A tyrosine on an exposed strand stood at the heart of the binding site on the target, a Streptomyces amine oxidase or possibly one domain of it. Around it lay neighbouring strands, several loops and a helix. Every structure described here was computed, and each effect reflects a model's assessment of the predicted interface, with nothing measured.

The target sequence was: MGTTGLVTEVTWVDVREELPQDGLPVAAAITGRYPADGAESGTASGEEFWLVRPMYFTTRHFGEDGSEHRDCFVDSDGIIRRPYDPADDDTVTHWAYLPTLPGRTTHLALGEEVQPALRNAWNARPAT

The starting design, a 75-residue minibinder, was: SLIKEVRKILKKIAKEVSKEIAKEFGVSEVEAFIRMYLEEDKDGNEYLILEIPFLFPKGGDIYILKLKKVIPLNN

The two are predicted to dock like this:
Amino acid sequence: MGTTGLVTEVTWVDVREELPQDGLPVAAAITGRYPADGAESGTASGEEFWLVRPMYFTTRHFGEDGSEHRDCFVDSDGIIRRPYDPADDDTVTHWAYLPTLPGRTTHLALGEEVQPALRNAWNARPAT
Amino acid sequence: SLIKEVRKILKKIAKEVSKEIAKEFGVSEVEAFIRMYLEEDKDGNEYLILEIPFLFPKGGDIYILKLKKVIPLNN
Repeated sequence: MGTTGLVTEVTWVDVREELPQDGLPVAAAITGRYPADGAESGTASGEEFWLVRPMYFTTRHFGEDGSEHRDCFVDSDGIIRRPYDPADDDTVTHWAYLPTLPGRTTHLALGEEVQPALRNAWNARPAT
Repeated sequence: SLIKEVRKILKKIAKEVSKEIAKEFGVSEVEAFIRMYLEEDKDGNEYLILEIPFLFPKGGDIYILKLKKVIPLNN
């Protein structure tokens, strides 16, 4: 034992092999390329990037402009990314269950268990 | 558009509910996602499905709390 760090095993799943369960927040691996110096947008040859962030996977979703999307990842800012889409500058290539610290767990509460919080927020809204 | 207007309302709800969750669980950050879609049942009735999953860590655990509202579109 030569380290003081905590270790959590993460299994990355290729989106081409398997997509997450509908309605599941996951760790999404996003990759793409920056445009090269002097290159026009969309002509990828620059430095490759890699990013991991939480995203919500959904089989159906209306974007902010009313566009309909299927089998996509949505972040908390509402950015929509598709699995392995060669037309996109960046794309989700892999996903993983969100890691916990070792020995910890994930809690999922659906529907009525969060209704009191929603009810409080509704009661605090201005009348429309 | 209707979708844009509903999404604006959902963002407001998500922000307010995130504050309540943060207070109740004693955490500083709650991430919220917004999902909207139409669904049709076997009888042809249409529903607007609104979902707001909330995500936050606490004590090394992960919490996923999901609010769902089903709005019938038939009058």

The binder laid its first strand against target R60 to F62 and its third along target T105 to A109, while its loop residue F33 rested on the central tyrosine, target Y56. Each round altered the parent sequence, meaning the best design so far. Substituted residues always belong to the binder, and their partners to the target.

The first round paired K11P and E20H in the binder's helix. K11 formed a salt bridge with target E64, while E20 only grazed P116 and A121. In silico, the pair lowered affinity. H20 packed on target A121 and A124, but P11 held no steady contact. Proline probably cost both the salt bridge and some helical regularity.

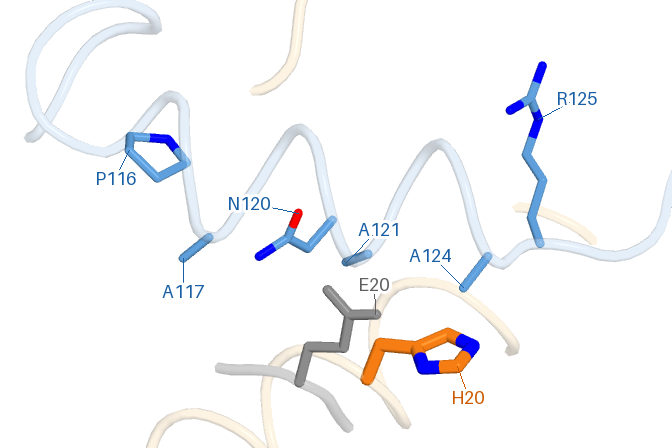
E20H near target A121 and A124, with the old side chain gray, the new one orange and target residues blue. The close-ups each come from a single predicted structure, whose polar contacts are dashed; the text goes by what most predictions agree on, which may be fewer bonds.

Next came E31N and L38F. Loop residue E31 hydrogen-bonded to target S76, and L38 packed on target F62. The substitutions likely made a far looser binder. F38 kept the leucine's contacts, whereas N31 scarcely reached S76. Either the weakened loop contact or the added bulk at 38 could have been responsible.

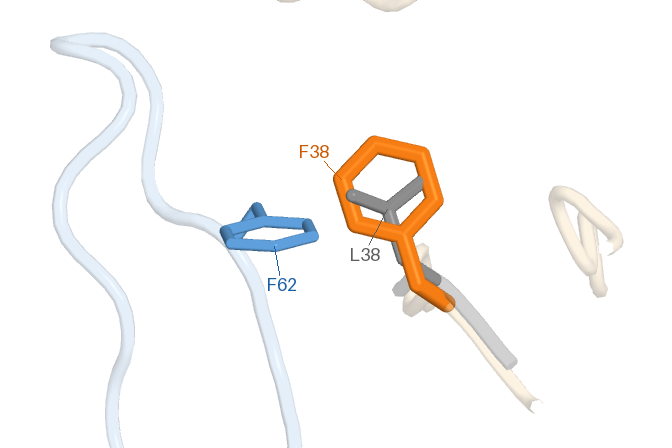
L38F beside target F62.

D61Y and K66W altered the third strand. D61 formed a salt bridge with target R104 and hydrogen bonds with T105 and H107, while K66 bonded to the backbone of G23 and A109. The pair was predicted to hurt binding severely. Both aromatic rings found different partners, and nearby backbone bonds to target L101, R104 and T105 vanished, suggesting that the strand had been displaced.

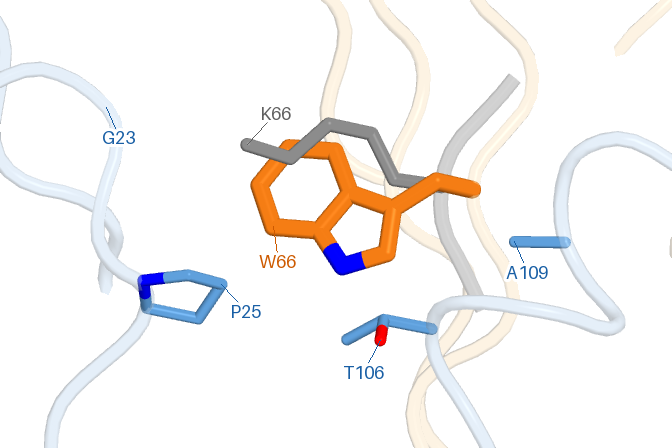
K66W with target G23, P25, T106 and A109, the old binder laid onto the new pose.

G59D and L65R introduced charges where the G59 backbone bonded to target R104 and L65 packed on A109 and V114. With both, the modelled complex was less stable. D59 kept the backbone bond, and R65 traded V114 for a salt bridge with target E113. The ion pair may not have repaid the lost packing, or the loop may have needed glycine's flexibility.

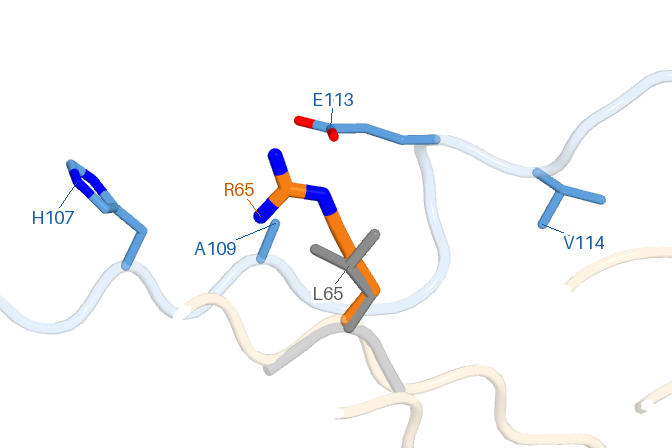
L65R among target A109, E113 and V114.

R35K was tried alone. The arginine formed a salt bridge with target D22, packed on Y56 and T58, and hydrogen-bonded to T58 and the R60 backbone. Under this substitution, predicted affinity fell steeply. Lysine kept everything except the bond to R60. Charge alone was evidently insufficient, probably because arginine's flat guanidinium group can donate hydrogen bonds in several directions over a wider span.

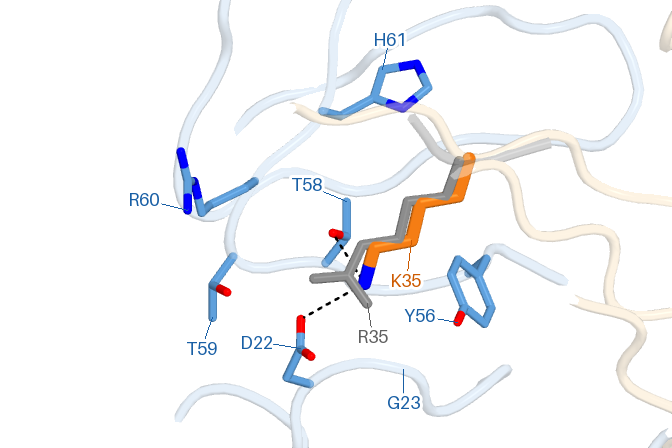
R35K with target D22, Y56, T58 and R60.

L55E and L67A removed leucines that packed on target P54 and L98, and on V114 and L118, respectively. In silico, affinity dropped sharply. The model could no longer place the binder with confidence, so no new contacts could be assigned. Putting a charge against one hydrophobic patch while withdrawing from another plausibly undermined the docking.

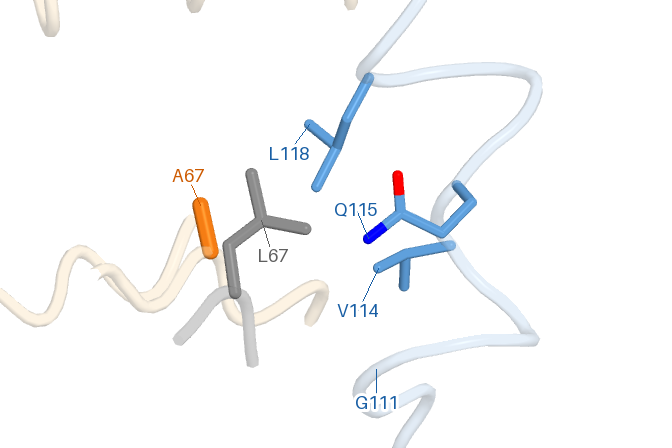
L67A near target V114 and L118.

The next round combined R7Y and L38T. R7 packed on target E64, and L38 lay against target F62 with a backbone bond to R60. The result was likely a tighter binder, and it became the parent sequence. Y7 hydrogen-bonded to target H61 and the F62 backbone and packed on G63 and E64, while T38 still touched F62. Tyrosine's broad ring and polar tip seem well suited to this edge, although threonine may also have contributed.

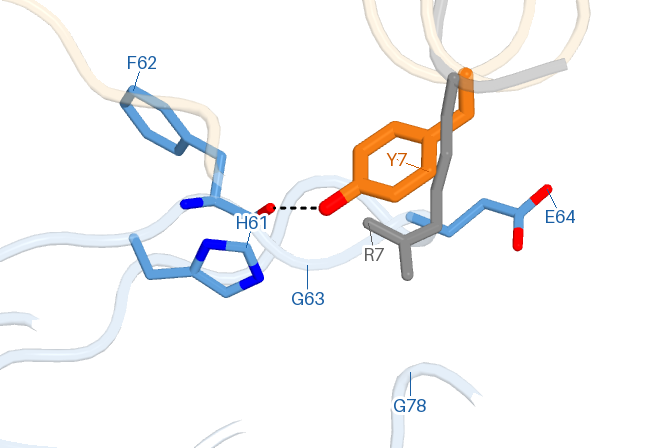
R7Y against target H61, F62, G63 and E64.

K66V concerned a lysine that now hydrogen-bonded to target Y56, its backbone pairing with A109 and G111. The substitution was predicted to help binding and was carried forward. V66 gave up the Y56 bond, kept the backbone pairing and packed on target L110. Valine, branched at its beta carbon, favors strands and probably steadied this one while supplying a hydrophobic contact.

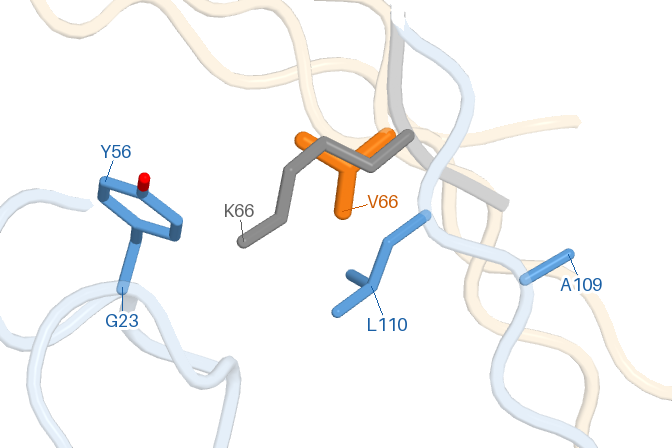
K66V near target Y56, A109 and L110.

I34Y and L55F enlarged two side chains. I34 brushed target H61 and V74, and L55 packed on P54 and L98. Given both, the complex was expected to be much less stable. Y34 remained marginal, and F55 kept L98 but lost P54. As with L55E, the result hinted that leucine fitted this patch well, though neither round changed it alone.

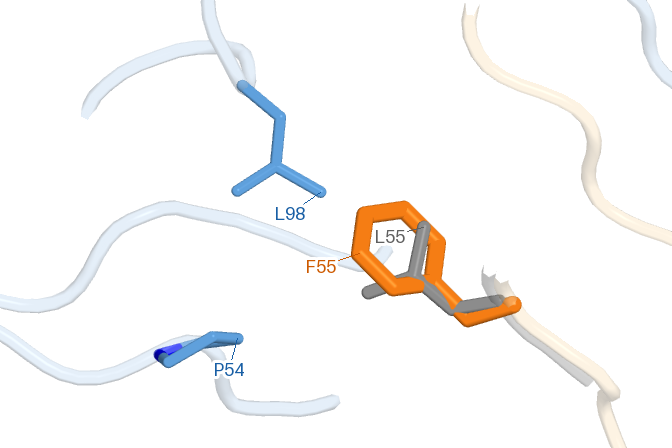
L55F beside target P54 and L98.

E31D and L65I were conservative substitutions at residues that bonded to target S76 and packed on A109, respectively. Under them, computed affinity hardly moved, and the parent sequence stayed. D31 touched S76 without the hydrogen bond, and I65 shifted to target V114. That bond therefore seemed dispensable, which weakens it as an explanation for the earlier loss with E31N and L38F.

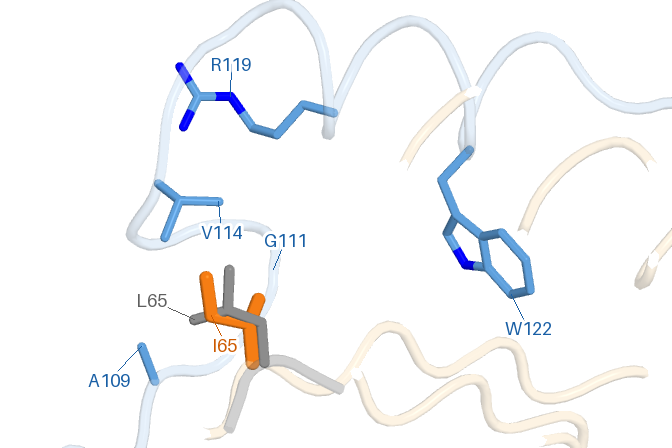
L65I near target A109 and V114.

E20Q came with F33E. E20 had no steady partner, whereas F33 spread across target P54, M55, Y56, D75 and S76. In silico, the pair greatly reduced affinity. Q20 reached target W122, and E33 bonded to the S76 backbone but left P54 and M55. Binder R35 also lost its packing on Y56 and T58. Replacing an aromatic ring with a carboxylate near the acidic D75 was the more probable cause.

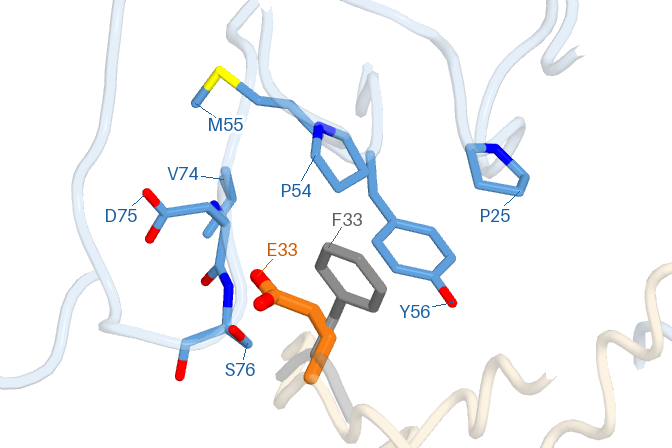
F33E among target P54, M55, Y56, D75 and S76.

Y37R and L65V followed, where Y37 packed on target R60 and L65 on A109. They likely made the binder looser than the parent sequence. R37 still lay against R60, and V65 moved to V114. Since isoleucine had made the same move without evident harm, repulsion between the arginines was a reasonable suspect, though valine's smaller size could have mattered.

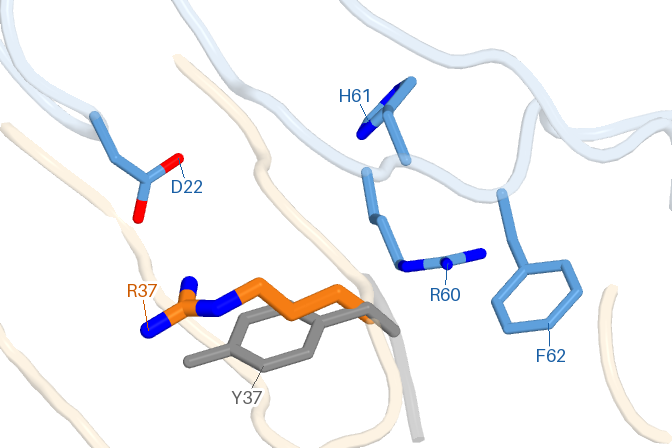
Y37R beside target R60.

P57Y replaced a second-strand residue with no lasting target contact. It was predicted to leave binding essentially unchanged and was not kept. Y57 only skimmed target L98 and P99, presumably burying too little surface to matter.

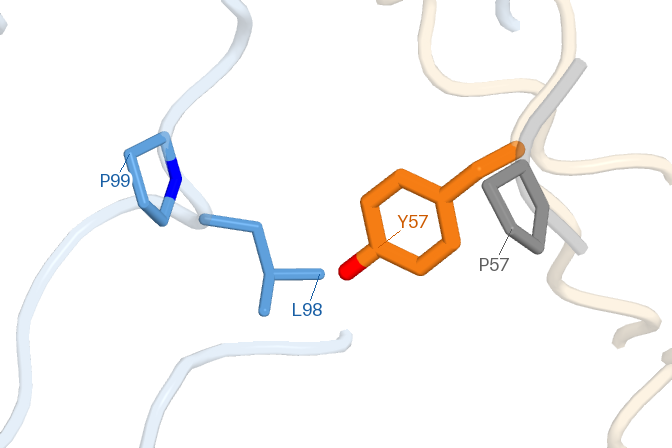
P57Y near target L98 and P99.

K69R altered another residue without a steady partner, this time in the third strand. The modelled complex was about as stable as before, so the parent sequence stood. R69 packed on target W122, but a flexible side chain at the rim may gain little from such a contact.

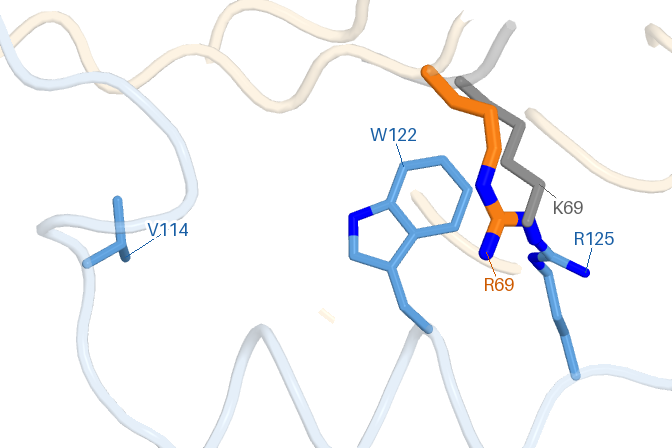
K69R near target W122 and R125.

M36I changed a residue that packed on target F62 and bonded through its backbone to H61 and F62. Predicted affinity stayed roughly level, and methionine was retained. Isoleucine reproduced all these contacts, suggesting that either hydrophobic side chain could support the backbone pairing.

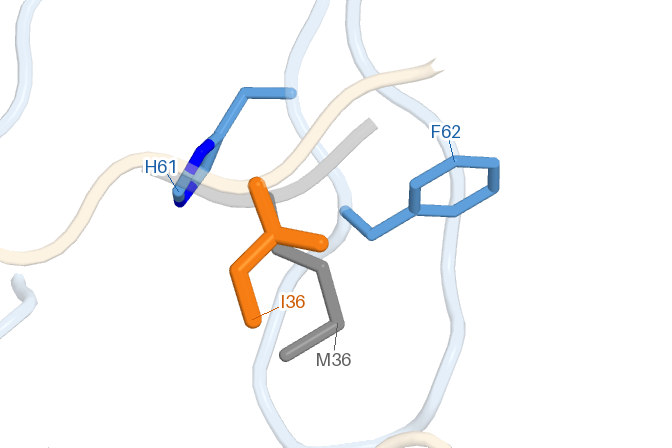
M36I against target H61 and F62.

E24A and I62V shortened two side chains. E24, in the helix, hydrogen-bonded to target N120, while I62 packed on T100 and T106 and paired with the T105 and H107 backbone. In silico, the pair raised affinity, giving a new parent sequence. V62 preserved those contacts, A24 packed on target W122, and binder I21, K23 and F25 engaged L118, R125 and A121, respectively. Alanine may have let the two helices settle together, but its effect was not separated from valine's.

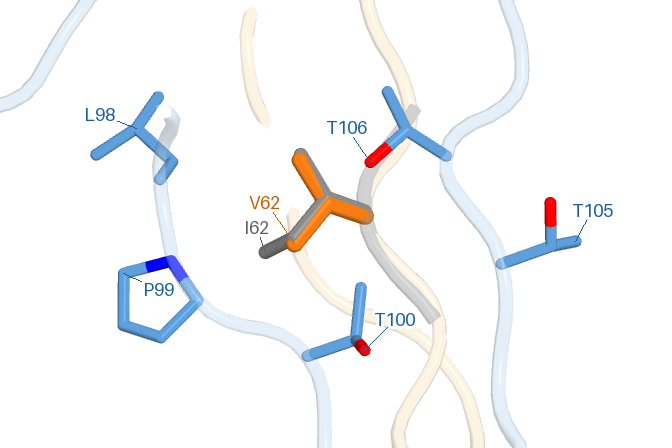
I62V near target T100, T105 and T106.

A32R was paired with I64M. A32 lay just within reach of target S76, while I64 packed on P25 and L108 and paired with the H107 and A109 backbone. The outcome was likely a looser binder. R32 gained nothing and M64 added target Y56, but binder F33 slipped off P25 and P54, and I34 lost a backbone bond to Y56. Either substitution might have nudged this loop.

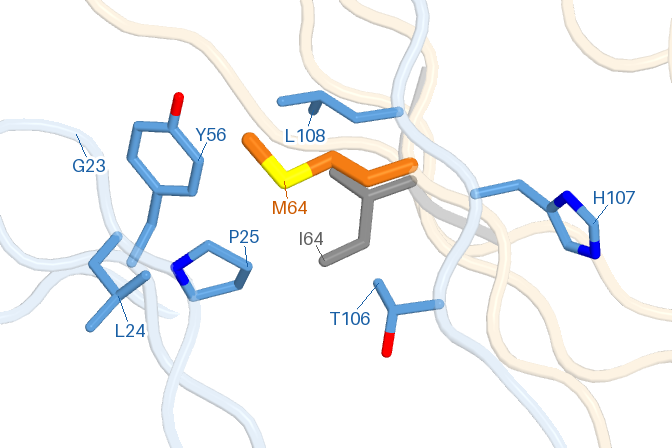
I64M among target P25, Y56 and L108.

Y63Q and I64L changed adjacent residues, the first packed on target H107 and the second on P25 and L108. They were predicted to hurt binding badly. Q63 made only glancing contact, and L64 kept its packing but lost the backbone bond to A109. Losing both an aromatic face and a beta-branched residue probably loosened the strand pairing.

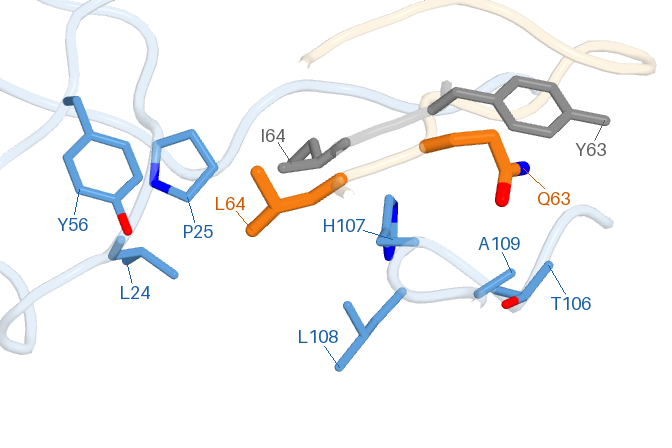
Y63Q and I64L along target H107, L108 and A109.

F25M and V62A replaced residues packed on target A121, and on T100 and T106, respectively. With both, the complex was expected to be far less stable. M25 kept A121 and added L118, while A62 held its backbone bonds but lost T100. Alanine was perhaps too small where isoleucine and valine had fitted, although the missing phenyl ring could also have counted.

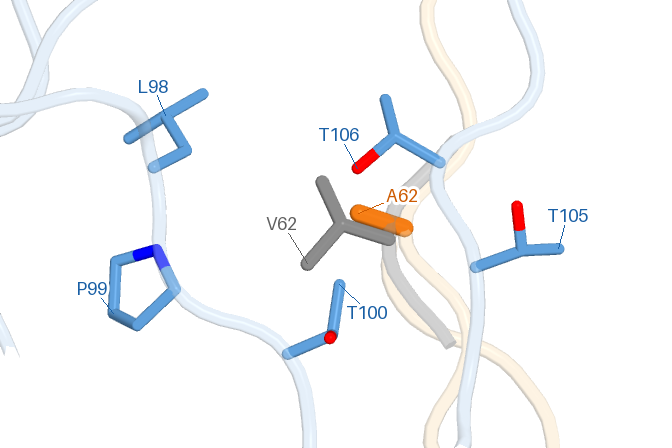
V62A near target T100 and T106.

The best design overall carried R7Y, E24A, L38T, I62V and K66V. Its interface was modelled with confidence, and it was predicted to bind far better than the starting design.

Its sequence was: SLIKEVYKILKKIAKEVSKEIAKAFGVSEVEAFIRMYTEEDKDGNEYLILEIPFLFPKGGDVYILVLKKVIPLNN

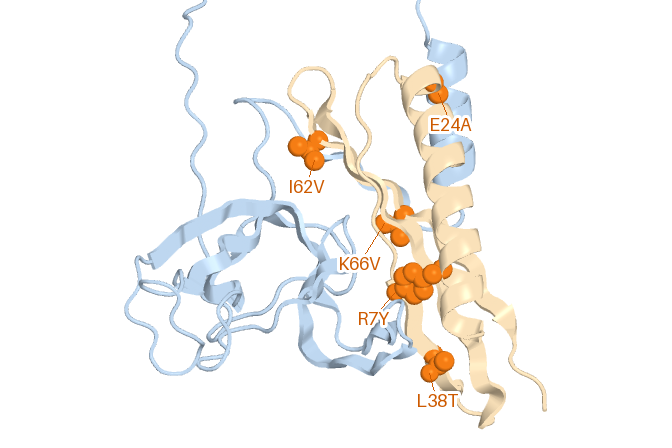
The whole final complex, with the target pale blue, the binder pale orange and side chains that differ from the start as orange spheres.

The predictions favored a binder that paired its backbone with two target edges, H61 to F62 and T105 to G111. Along the longer edge, they preferred beta-branched hydrophobic residues at binder positions 62, 64 and 66, with aspartate at 61 and tyrosine at 63 facing target H107. Around target Y56, they favored phenylalanine at 33 and arginine at 35, the latter reaching D22 and T58. Tyrosines at 7 and 37 suited the target stretch from R60 to E64, as did threonine at 38. Leucines at 55 and 67 covered hydrophobic patches, and alanine at 24 lay against target W122.

The clearest thing to avoid was lysine at 35. With less certainty, because the substitutions came in pairs, the predictions also disfavored proline within the helix, acidic residues at 33 or 55, arginine opposite target R60, large rings at 38, 55, 61 or 66, and trimming 62 or 67 to alanine.